How does a binder grip a helical surface crowded with aspartate and glutamate? Carboxylates are costly to strip of water, and here they lie beside alanines, a methionine and a tyrosine, which offer a different chemistry. The target is a phosphate transport regulator from Muribaculaceae, and the binder is a nanobody, numbered sequentially along its chain. All structures and changes in binding described here are computed, not measured.

Target sequence: MSFFSFLRTSGDKIFPYFEKQASCFVSAAGHLADLVRVNDISERRNHYRNIKLCETQGDAVITTLYEEMVEIKSTPFDRADVQALAAMLDDFLDMINDSAKRIIIYLPKRIDSQIIELADYIKEDAVVLESLLAQLKFLGKRPMQVLQQCERITQIEHASDDVFGEYMTFLFENEKDAIELVKYKNIVEAFEDTTDCAKEVSGLIRKIAMEK

Starting nanobody: EVQLLESGGGLVQPGGSLRLSCAASGRTSRIRSMGWFRQAPGKGREFVATISSSKGDTYYGDSVKGRFTISRDNSKNTAYLQMNSLRAEDTAVYYCAARPGSKLVFGSELLVKYWGQGTQVTVSS

A model of the two together, with the target as the first chain:
Amino acid sequence: MSFFSFLRTSGDKIFPYFEKQASCFVSAAGHLADLVRVNDISERRNHYRNIKLCETQGDAVITTLYEEMVEIKSTPFDRADVQALAAMLDDFLDMINDSAKRIIIYLPKRIDSQIIELADYIKEDAVVLESLLAQLKFLGKRPMQVLQQCERITQIEHASDDVFGEYMTFLFENEKDAIELVKYKNIVEAFEDTTDCAKEVSGLIRKIAMEK
Amino acid sequence: EVQLLESGGGLVQPGGSLRLSCAASGRTSRIRSMGWFRQAPGKGREFVATISSSKGDTYYGDSVKGRFTISRDNSKNTAYLQMNSLRAEDTAVYYCAARPGSKLVFGSELLVKYWGQGTQVTVSS
């Protein structure tokens, strides 16, 4: 290892991995938002293929991070938290993929506005998480920015939970086809789980920012 | 929501074997990884093993590698821990753990969302 390579083995190398994970789930969330807005099955499948590619890229990113963590001598915050954060970010991406997959597998006859609204919340979560991850390198120096963005994700999760509850009421009151009802219920449960995951990620980021 | 129920604990002689089971019930679609932790008296909780639903990837704690095998029956939402060549230091309460993500993480409790109540394993002559 050269002297300059030794200087680059600092824990700052982990931040580009989080940025790449964020690029993956921002792209996947954008495709999900597009997928729910198109009616053509072939176009939906194209968006799903792109989401699956993002998921595959994310898998490679986290695998490479874990391999390189063997050689990183110190991390900017607790090593276990680095690994947990990477895993939770991958969980978020996996759930975006699962949400799109359910639409492709179940082939619902329609996409209600509540599903589109939840997809938009997932996309906003992705963008806010990307910004929040970019703040990690400033550990504790900008706590108000971190708290503000974590609060935004909490607000999104609350709004998503309200949309989910309203949609469940709507479905059980108005959907006469039990098979279609099951499709919509299972799809929107995956979307709501995805926004819950974003909140859990922001909670870990908040813990990391406050830990000193 | 999700409940985890362990079984199969008990008293065994050194060198013996036990098989633990963890049955998940409730909203099991929220579980993509299952695993085991253990807590010996007066000690912290120690990672034992984990298995993902994706491809069945497994990961083991150093103290049990080669002696314990984790497996999963997705049709029954059940994880199994086969414990062979048991030693006195394996004596602990064994807790089933589950999480929504499919990636194996090096045994971090931070990622566990659901815990079982625990089952006692005692290895004594």

Substitutions are always in the binder. Each variant is built on and compared with the baseline, the best design so far.

Is Arg32→Lys + Phe106→His + Lys113→Asn worth pursuing? Arg32 in CDR1 pairs with target Asp98, near the target's own Arg102. In CDR3, Phe106 rests against target Tyr66 and Gln83, and Lys113 pairs with Glu200. No, it is predicted to bind worse, and cannot be placed reliably. Lost charge or a more polar ring could be responsible.

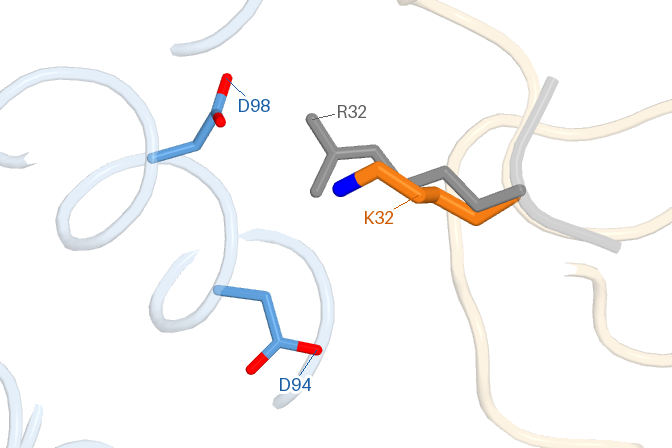
Arg32→Lys near target Asp94 and Asp98, with the old side chain gray, the new one orange and target residues blue. These views use one predicted model apiece and draw its polar contacts as dashes; some don't hold up in repeat predictions, and the text doesn't count them.

Is Arg30→Glu + Arg99→Leu tolerated? Arg30 in CDR1 forms salt bridges with target Glu192, Asp193 and Asp196, and Arg99 in CDR3 with Asp91. No, much predicted affinity is lost, and the pose is uncertain. Glutamate probably repels the acidic cluster, while leucine cannot pair with Asp91.

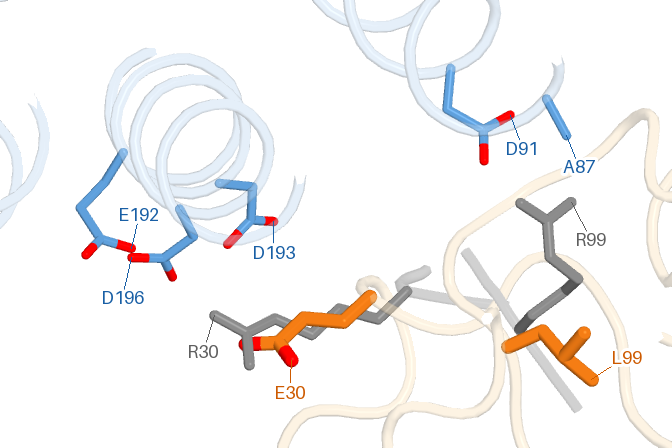
Arg30→Glu + Arg99→Leu with target Asp91, Glu192, Asp193 and Asp196.

Better, worse or tie: which describes Arg27→Tyr + Lys113→Asp? Arg27 in CDR1 lies against target Glu189 and pairs with Asp193, while Lys113 pairs with Glu200. Far worse, by prediction. No dependable pose emerges, plausibly because one positive charge is removed and another reversed beside target acids.

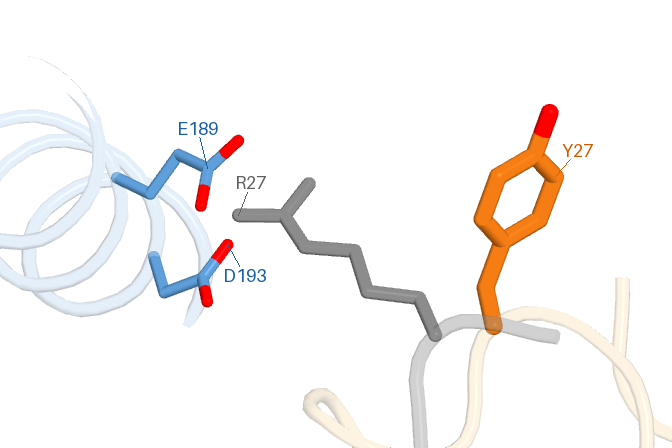
Arg27→Tyr with target Glu189 and Asp193.

Does Arg27→Tyr + Arg30→Tyr disrupt association? Both arginines meet the acidic stretch around target Asp193. Yes, modelled association is severely disrupted, leaving the contacts unknown. Tyrosine can donate a hydrogen bond, but these bulky, neutral rings probably compensate poorly for the lost charges.

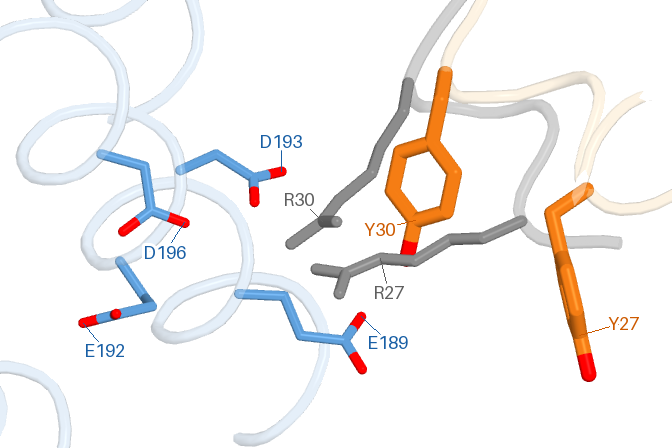
Arg27→Tyr + Arg30→Tyr with target Glu189, Glu192, Asp193 and Asp196.

Does Arg30→Ser bind more tightly than the baseline? The arginine reaches target Glu192, Asp193 and Asp196. No, predicted binding is essentially unchanged, and the baseline stays. Serine hydrogen-bonds to Asp193. A small polar residue apparently suffices here, perhaps because exposed salt bridges gain little over contact with water.

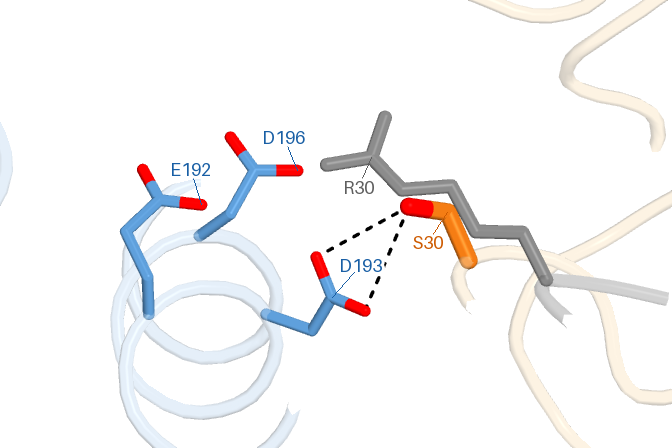
Arg30→Ser with target Glu192, Asp193 and Asp196.

Imagine a binder differing only by Arg27→Tyr + Phe106→Leu: how would it compare? Arg27 pairs with target Asp193, and Phe106 leans on Tyr66 and Gln83. Expected affinity is lower, with no trustworthy pose. Losing either the charge or the aromatic face could explain this.

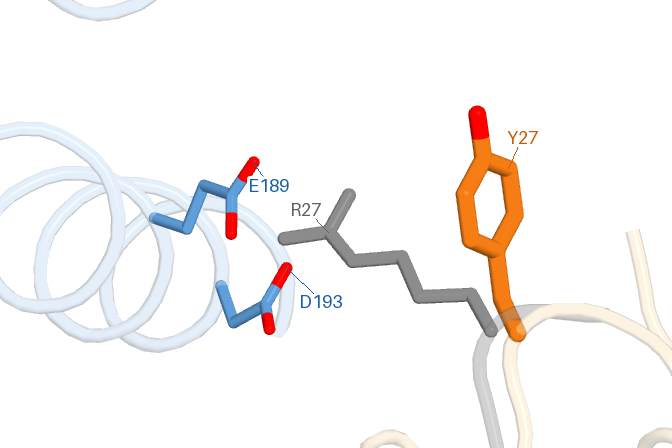
Arg27→Tyr with target Glu189 and Asp193.

Is Arg99→Lys worth pursuing? Arg99 forms a salt bridge with target Asp91. No, it is predicted to bind far worse, and its placement is unresolved. Since lysine keeps the charge, the position probably needs arginine's reach or its flat guanidinium group, which can engage both carboxylate oxygens.

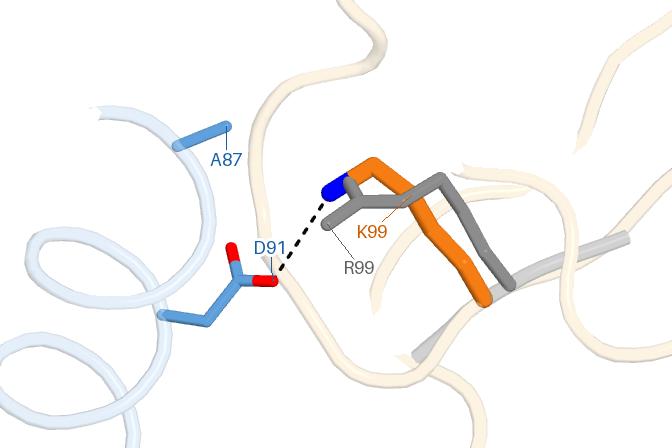
Arg99→Lys with target Ala87 and Asp91.

Is Arg27→His tolerated? Arg27 contacts target Glu189 and Asp193. No, predicted affinity falls, and the complex cannot be modelled with confidence. Histidine is shorter and mostly neutral, so it likely forfeits the salt bridge, a loss that also fits the Tyr27 variants.

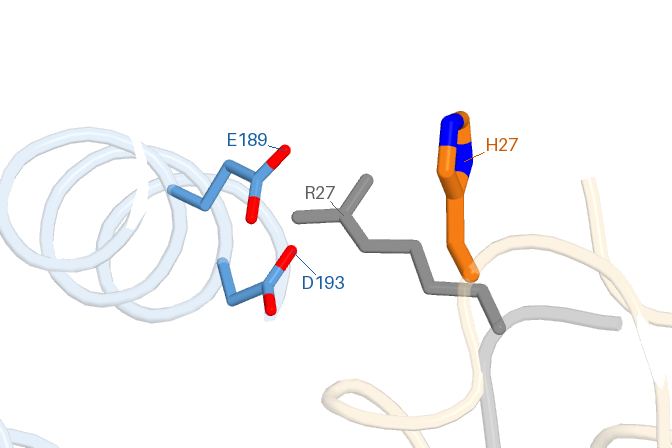
Arg27→His with target Glu189 and Asp193.

Is Arg30→Leu + Leu104→Val + Phe106→Leu better, worse or a tie? Arg30 faces the acids around target Asp193, Leu104 in CDR3 has no lasting contact, and Phe106 touches Tyr66 and Gln83. Worse, as computed, and without a reliable pose. Leucine lacks the hydroxyl that let Ser30 meet Asp193, but the CDR3 substitutions may matter as much.

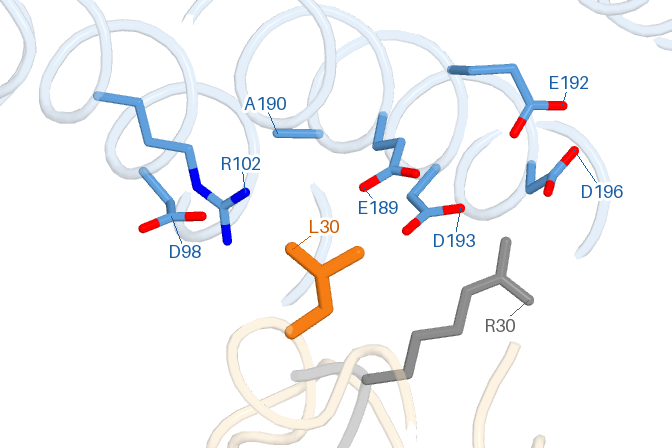
Arg30→Leu with nearby target residues including Glu189, Glu192, Asp193 and Asp196.

Does Ser53→Trp + Ser102→Arg disrupt association? Ser53 in CDR2 has no steady partner, and Ser102 in CDR3 hydrogen-bonds to target Asp94. No, predicted association is promoted, and this variant becomes the baseline. The binder's Arg102 lies along Asp94 and forms salt bridges with it and Glu55, while Arg32 also gains Asp94. Trp53 stays out of steady contact. A long cation reaching between acids is the likelier cause, though neither substitution is tested alone.

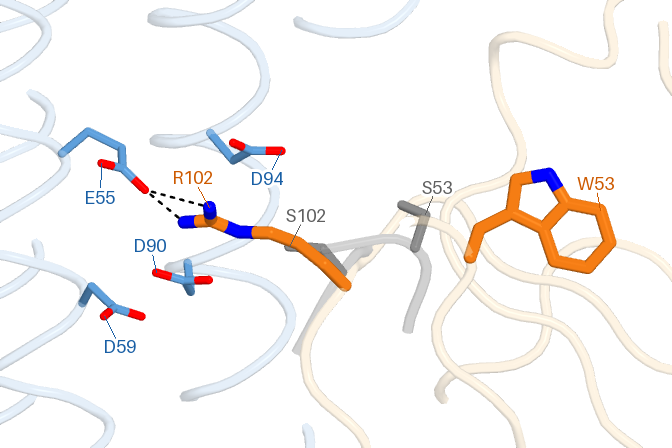
Ser53→Trp + Ser102→Arg with target Glu55, Asp59, Asp90 and Asp94.

Does Ser108→Asn bind more tightly than this baseline? Ser108 in CDR3 only grazes target Ala84. Yes, tighter binding is predicted, and the substitution is carried forward. Asparagine hydrogen-bonds to the backbone of target Ala80, and the binder's Leu110 gains contact with Asp81. The longer amide probably reaches a partner that serine cannot, steadying this part of the loop.

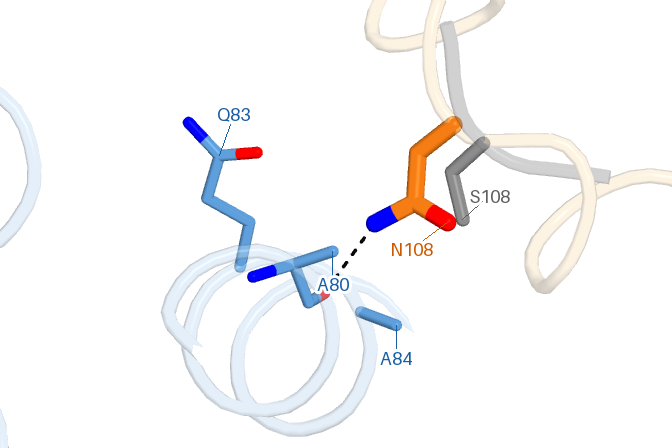
Ser108→Asn with target Ala80, Gln83 and Ala84.

How would a binder differing only by Ser33→Ile + Asp57→Ser + Val105→Ile compare? Ser33 in CDR1 and Asp57 in CDR2 lack steady contacts, while Val105 in CDR3 now sits against target Tyr66. Expected affinity is higher, and all three join the baseline. Ile33 and Ser57 still have no steady partner, and Ile105 merely brushes Gln83. The binder's Arg102 settles against Glu55 and Asp59, while Arg32 loses its salt bridge to Asp98. The contacts do not clearly explain the gain, although removing a negative charge may help against so acidic a target.

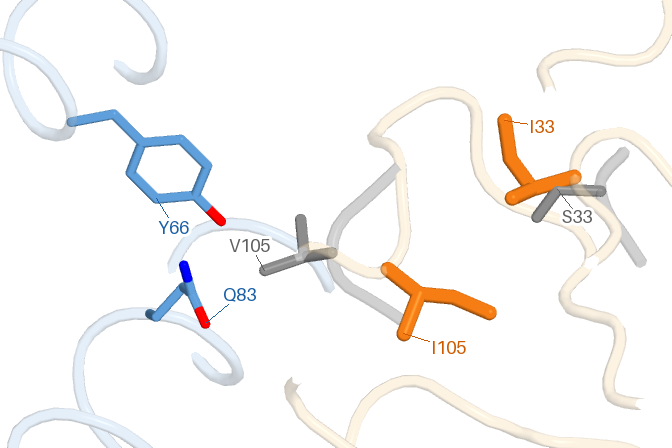
Ser33→Ile + Val105→Ile with target Tyr66 and Gln83.

Is Arg32→Tyr + Pro100→Glu worth pursuing? Arg32 now pairs with target Asp94, and Pro100 in CDR3 rests on Met95. No, it is predicted to bind far worse. Neither new residue holds a contact. The binder's Arg102 loses its packing against Glu55 and Asp59 and its salt bridge to Asp90, which Lys103 picks up. Added negative charge and the loss of proline's rigidity may unsettle the loop.

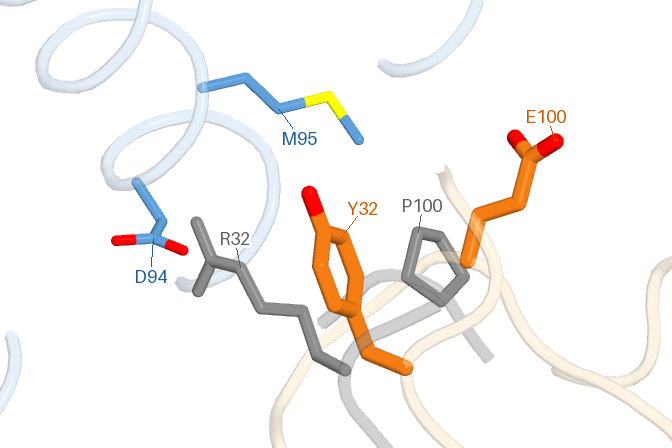
Arg32→Tyr + Pro100→Glu with target Asp94 and Met95.

Is Gly101→Phe + Arg102→Trp + Asn108→Phe tolerated? Gly101 in CDR3 skims target Asp91, the binder's Arg102 pairs with Glu55, Asp59, Asp90 and Asp94, and Asn108 hydrogen-bonds to Gln83 and the Ala80 backbone. No, predicted affinity drops sharply, and no convincing pose is found. The large rings probably crowd the loop while giving up its polar contacts.

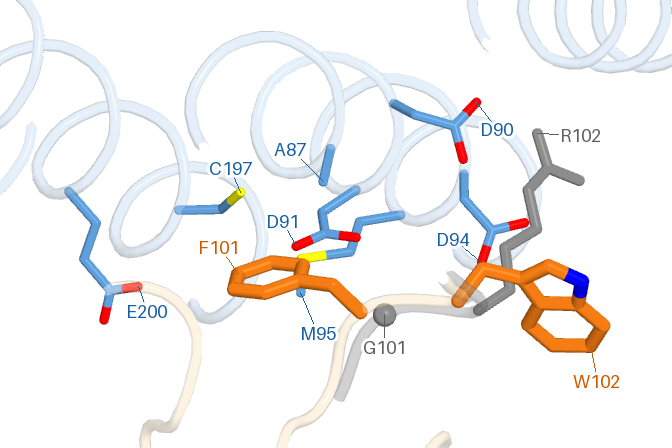
Gly101→Phe + Arg102→Trp laid onto the earlier design's pose, with target residues including Asp90, Asp91, Asp94 and Met95.

Better, worse or tie for Arg30→Ser + Ile105→Val + Asn108→Phe? Arg30 now pairs with target Asp193, Ile105 brushes Gln83, and Asn108 bonds to Ala80 and Gln83. Far worse, by prediction. Ser30 hardly reaches Asp193, Val105 meets Tyr66 and Ala87, and Phe108 lies against Gln83 without hydrogen bonds. The binder's Leu110 loses Ala80, while Leu111 gains Met88. Because Ser30 was neutral earlier and Val105 served in previous baselines, Phe108 is the main suspect, though it is not isolated.

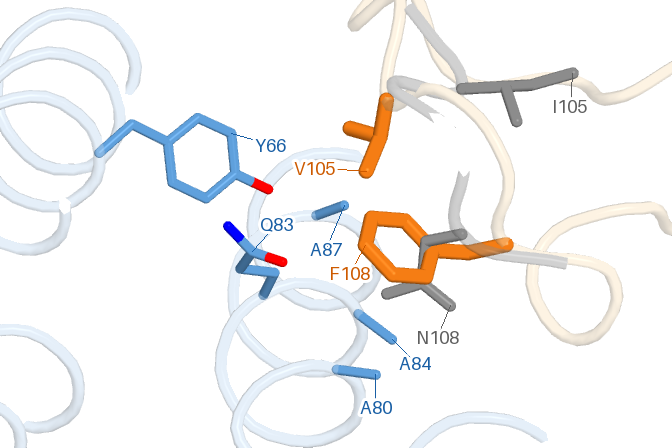
Ile105→Val + Asn108→Phe with target Tyr66, Ala80, Gln83, Ala84 and Ala87.

Does Arg99→Lys disrupt association in the present baseline? Arg99 still pairs with target Asp91. Yes, modelled association is badly disrupted, and the pose is again uncertain. The gains elsewhere apparently cannot replace arginine's geometry.

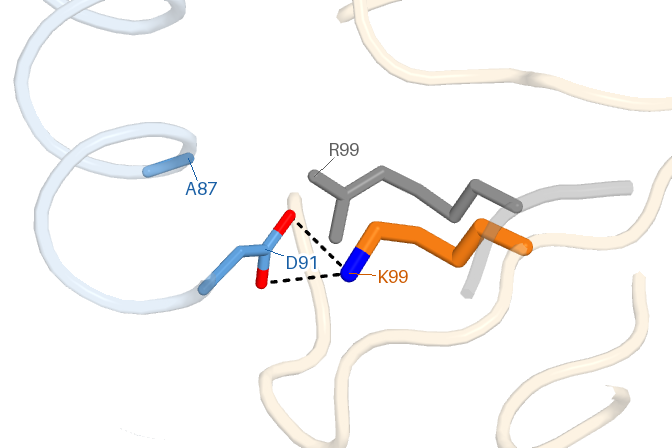
Arg99→Lys with target Ala87 and Asp91.

Does Arg99→Asn bind more tightly than the baseline? The salt bridge to target Asp91 is again the contact in question. No, predicted binding is far weaker, with no settled placement. Asparagine can donate hydrogen bonds but is short and neutral, which fits a need for both charge and reach.

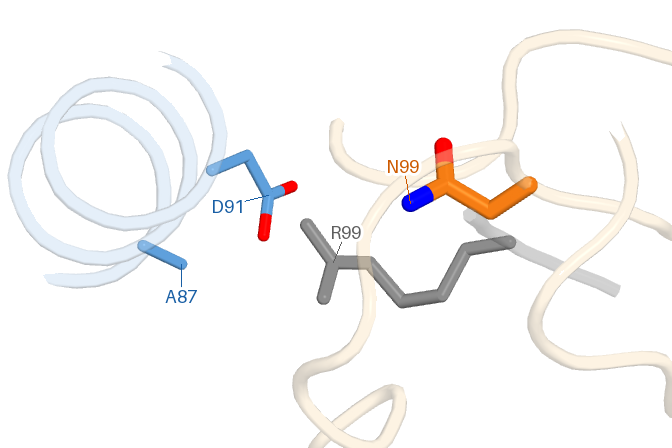
Arg99→Asn with target Ala87 and Asp91.

The best design carries Ser33→Ile + Ser53→Trp + Asp57→Ser + Ser102→Arg + Val105→Ile + Ser108→Asn. It is predicted to bind far better than the start, with moderate confidence in the modelled interface.

Final nanobody: EVQLLESGGGLVQPGGSLRLSCAASGRTSRIRIMGWFRQAPGKGREFVATISWSKGSTYYGDSVKGRFTISRDNSKNTAYLQMNSLRAEDTAVYYCAARPGRKLIFGNELLVKYWGQGTQVTVSS

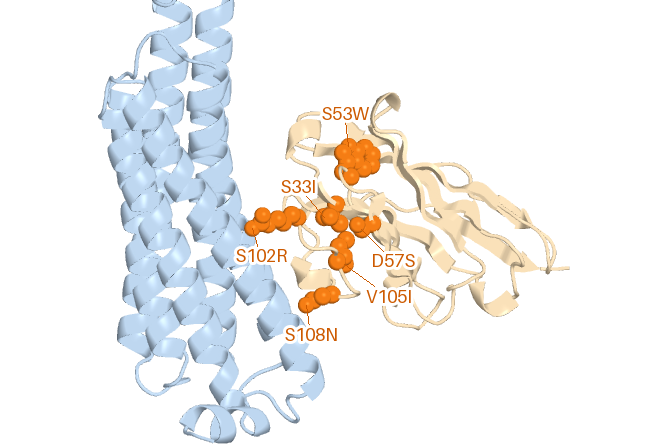
The final complex, with the target pale blue, the binder pale orange and side chains that differ from the start as orange spheres.

The predictions favor well-placed positive charge on the binder. Position 99 needs arginine opposite target Asp91, and even lysine falls far short. Arginine is also favored at 27, facing Asp193, and probably at 102, among Glu55, Asp59, Asp90 and Asp94. Position 30 is more forgiving, accepting serine in the starting design. At 108 they favor asparagine, whose amide reaches the Ala80 backbone.

Arg32, Lys113, Pro100 against target Met95, and Phe106 against Tyr66 look worth keeping, although they are changed only in combinations. Lys103 by target Asp59, and Leu110 and Leu111 over the alanines, complete the interface but are untested. The predictions argue against adding acids at the interface, trading polar anchors for bulky rings, and assuming that one positive residue can stand in for another.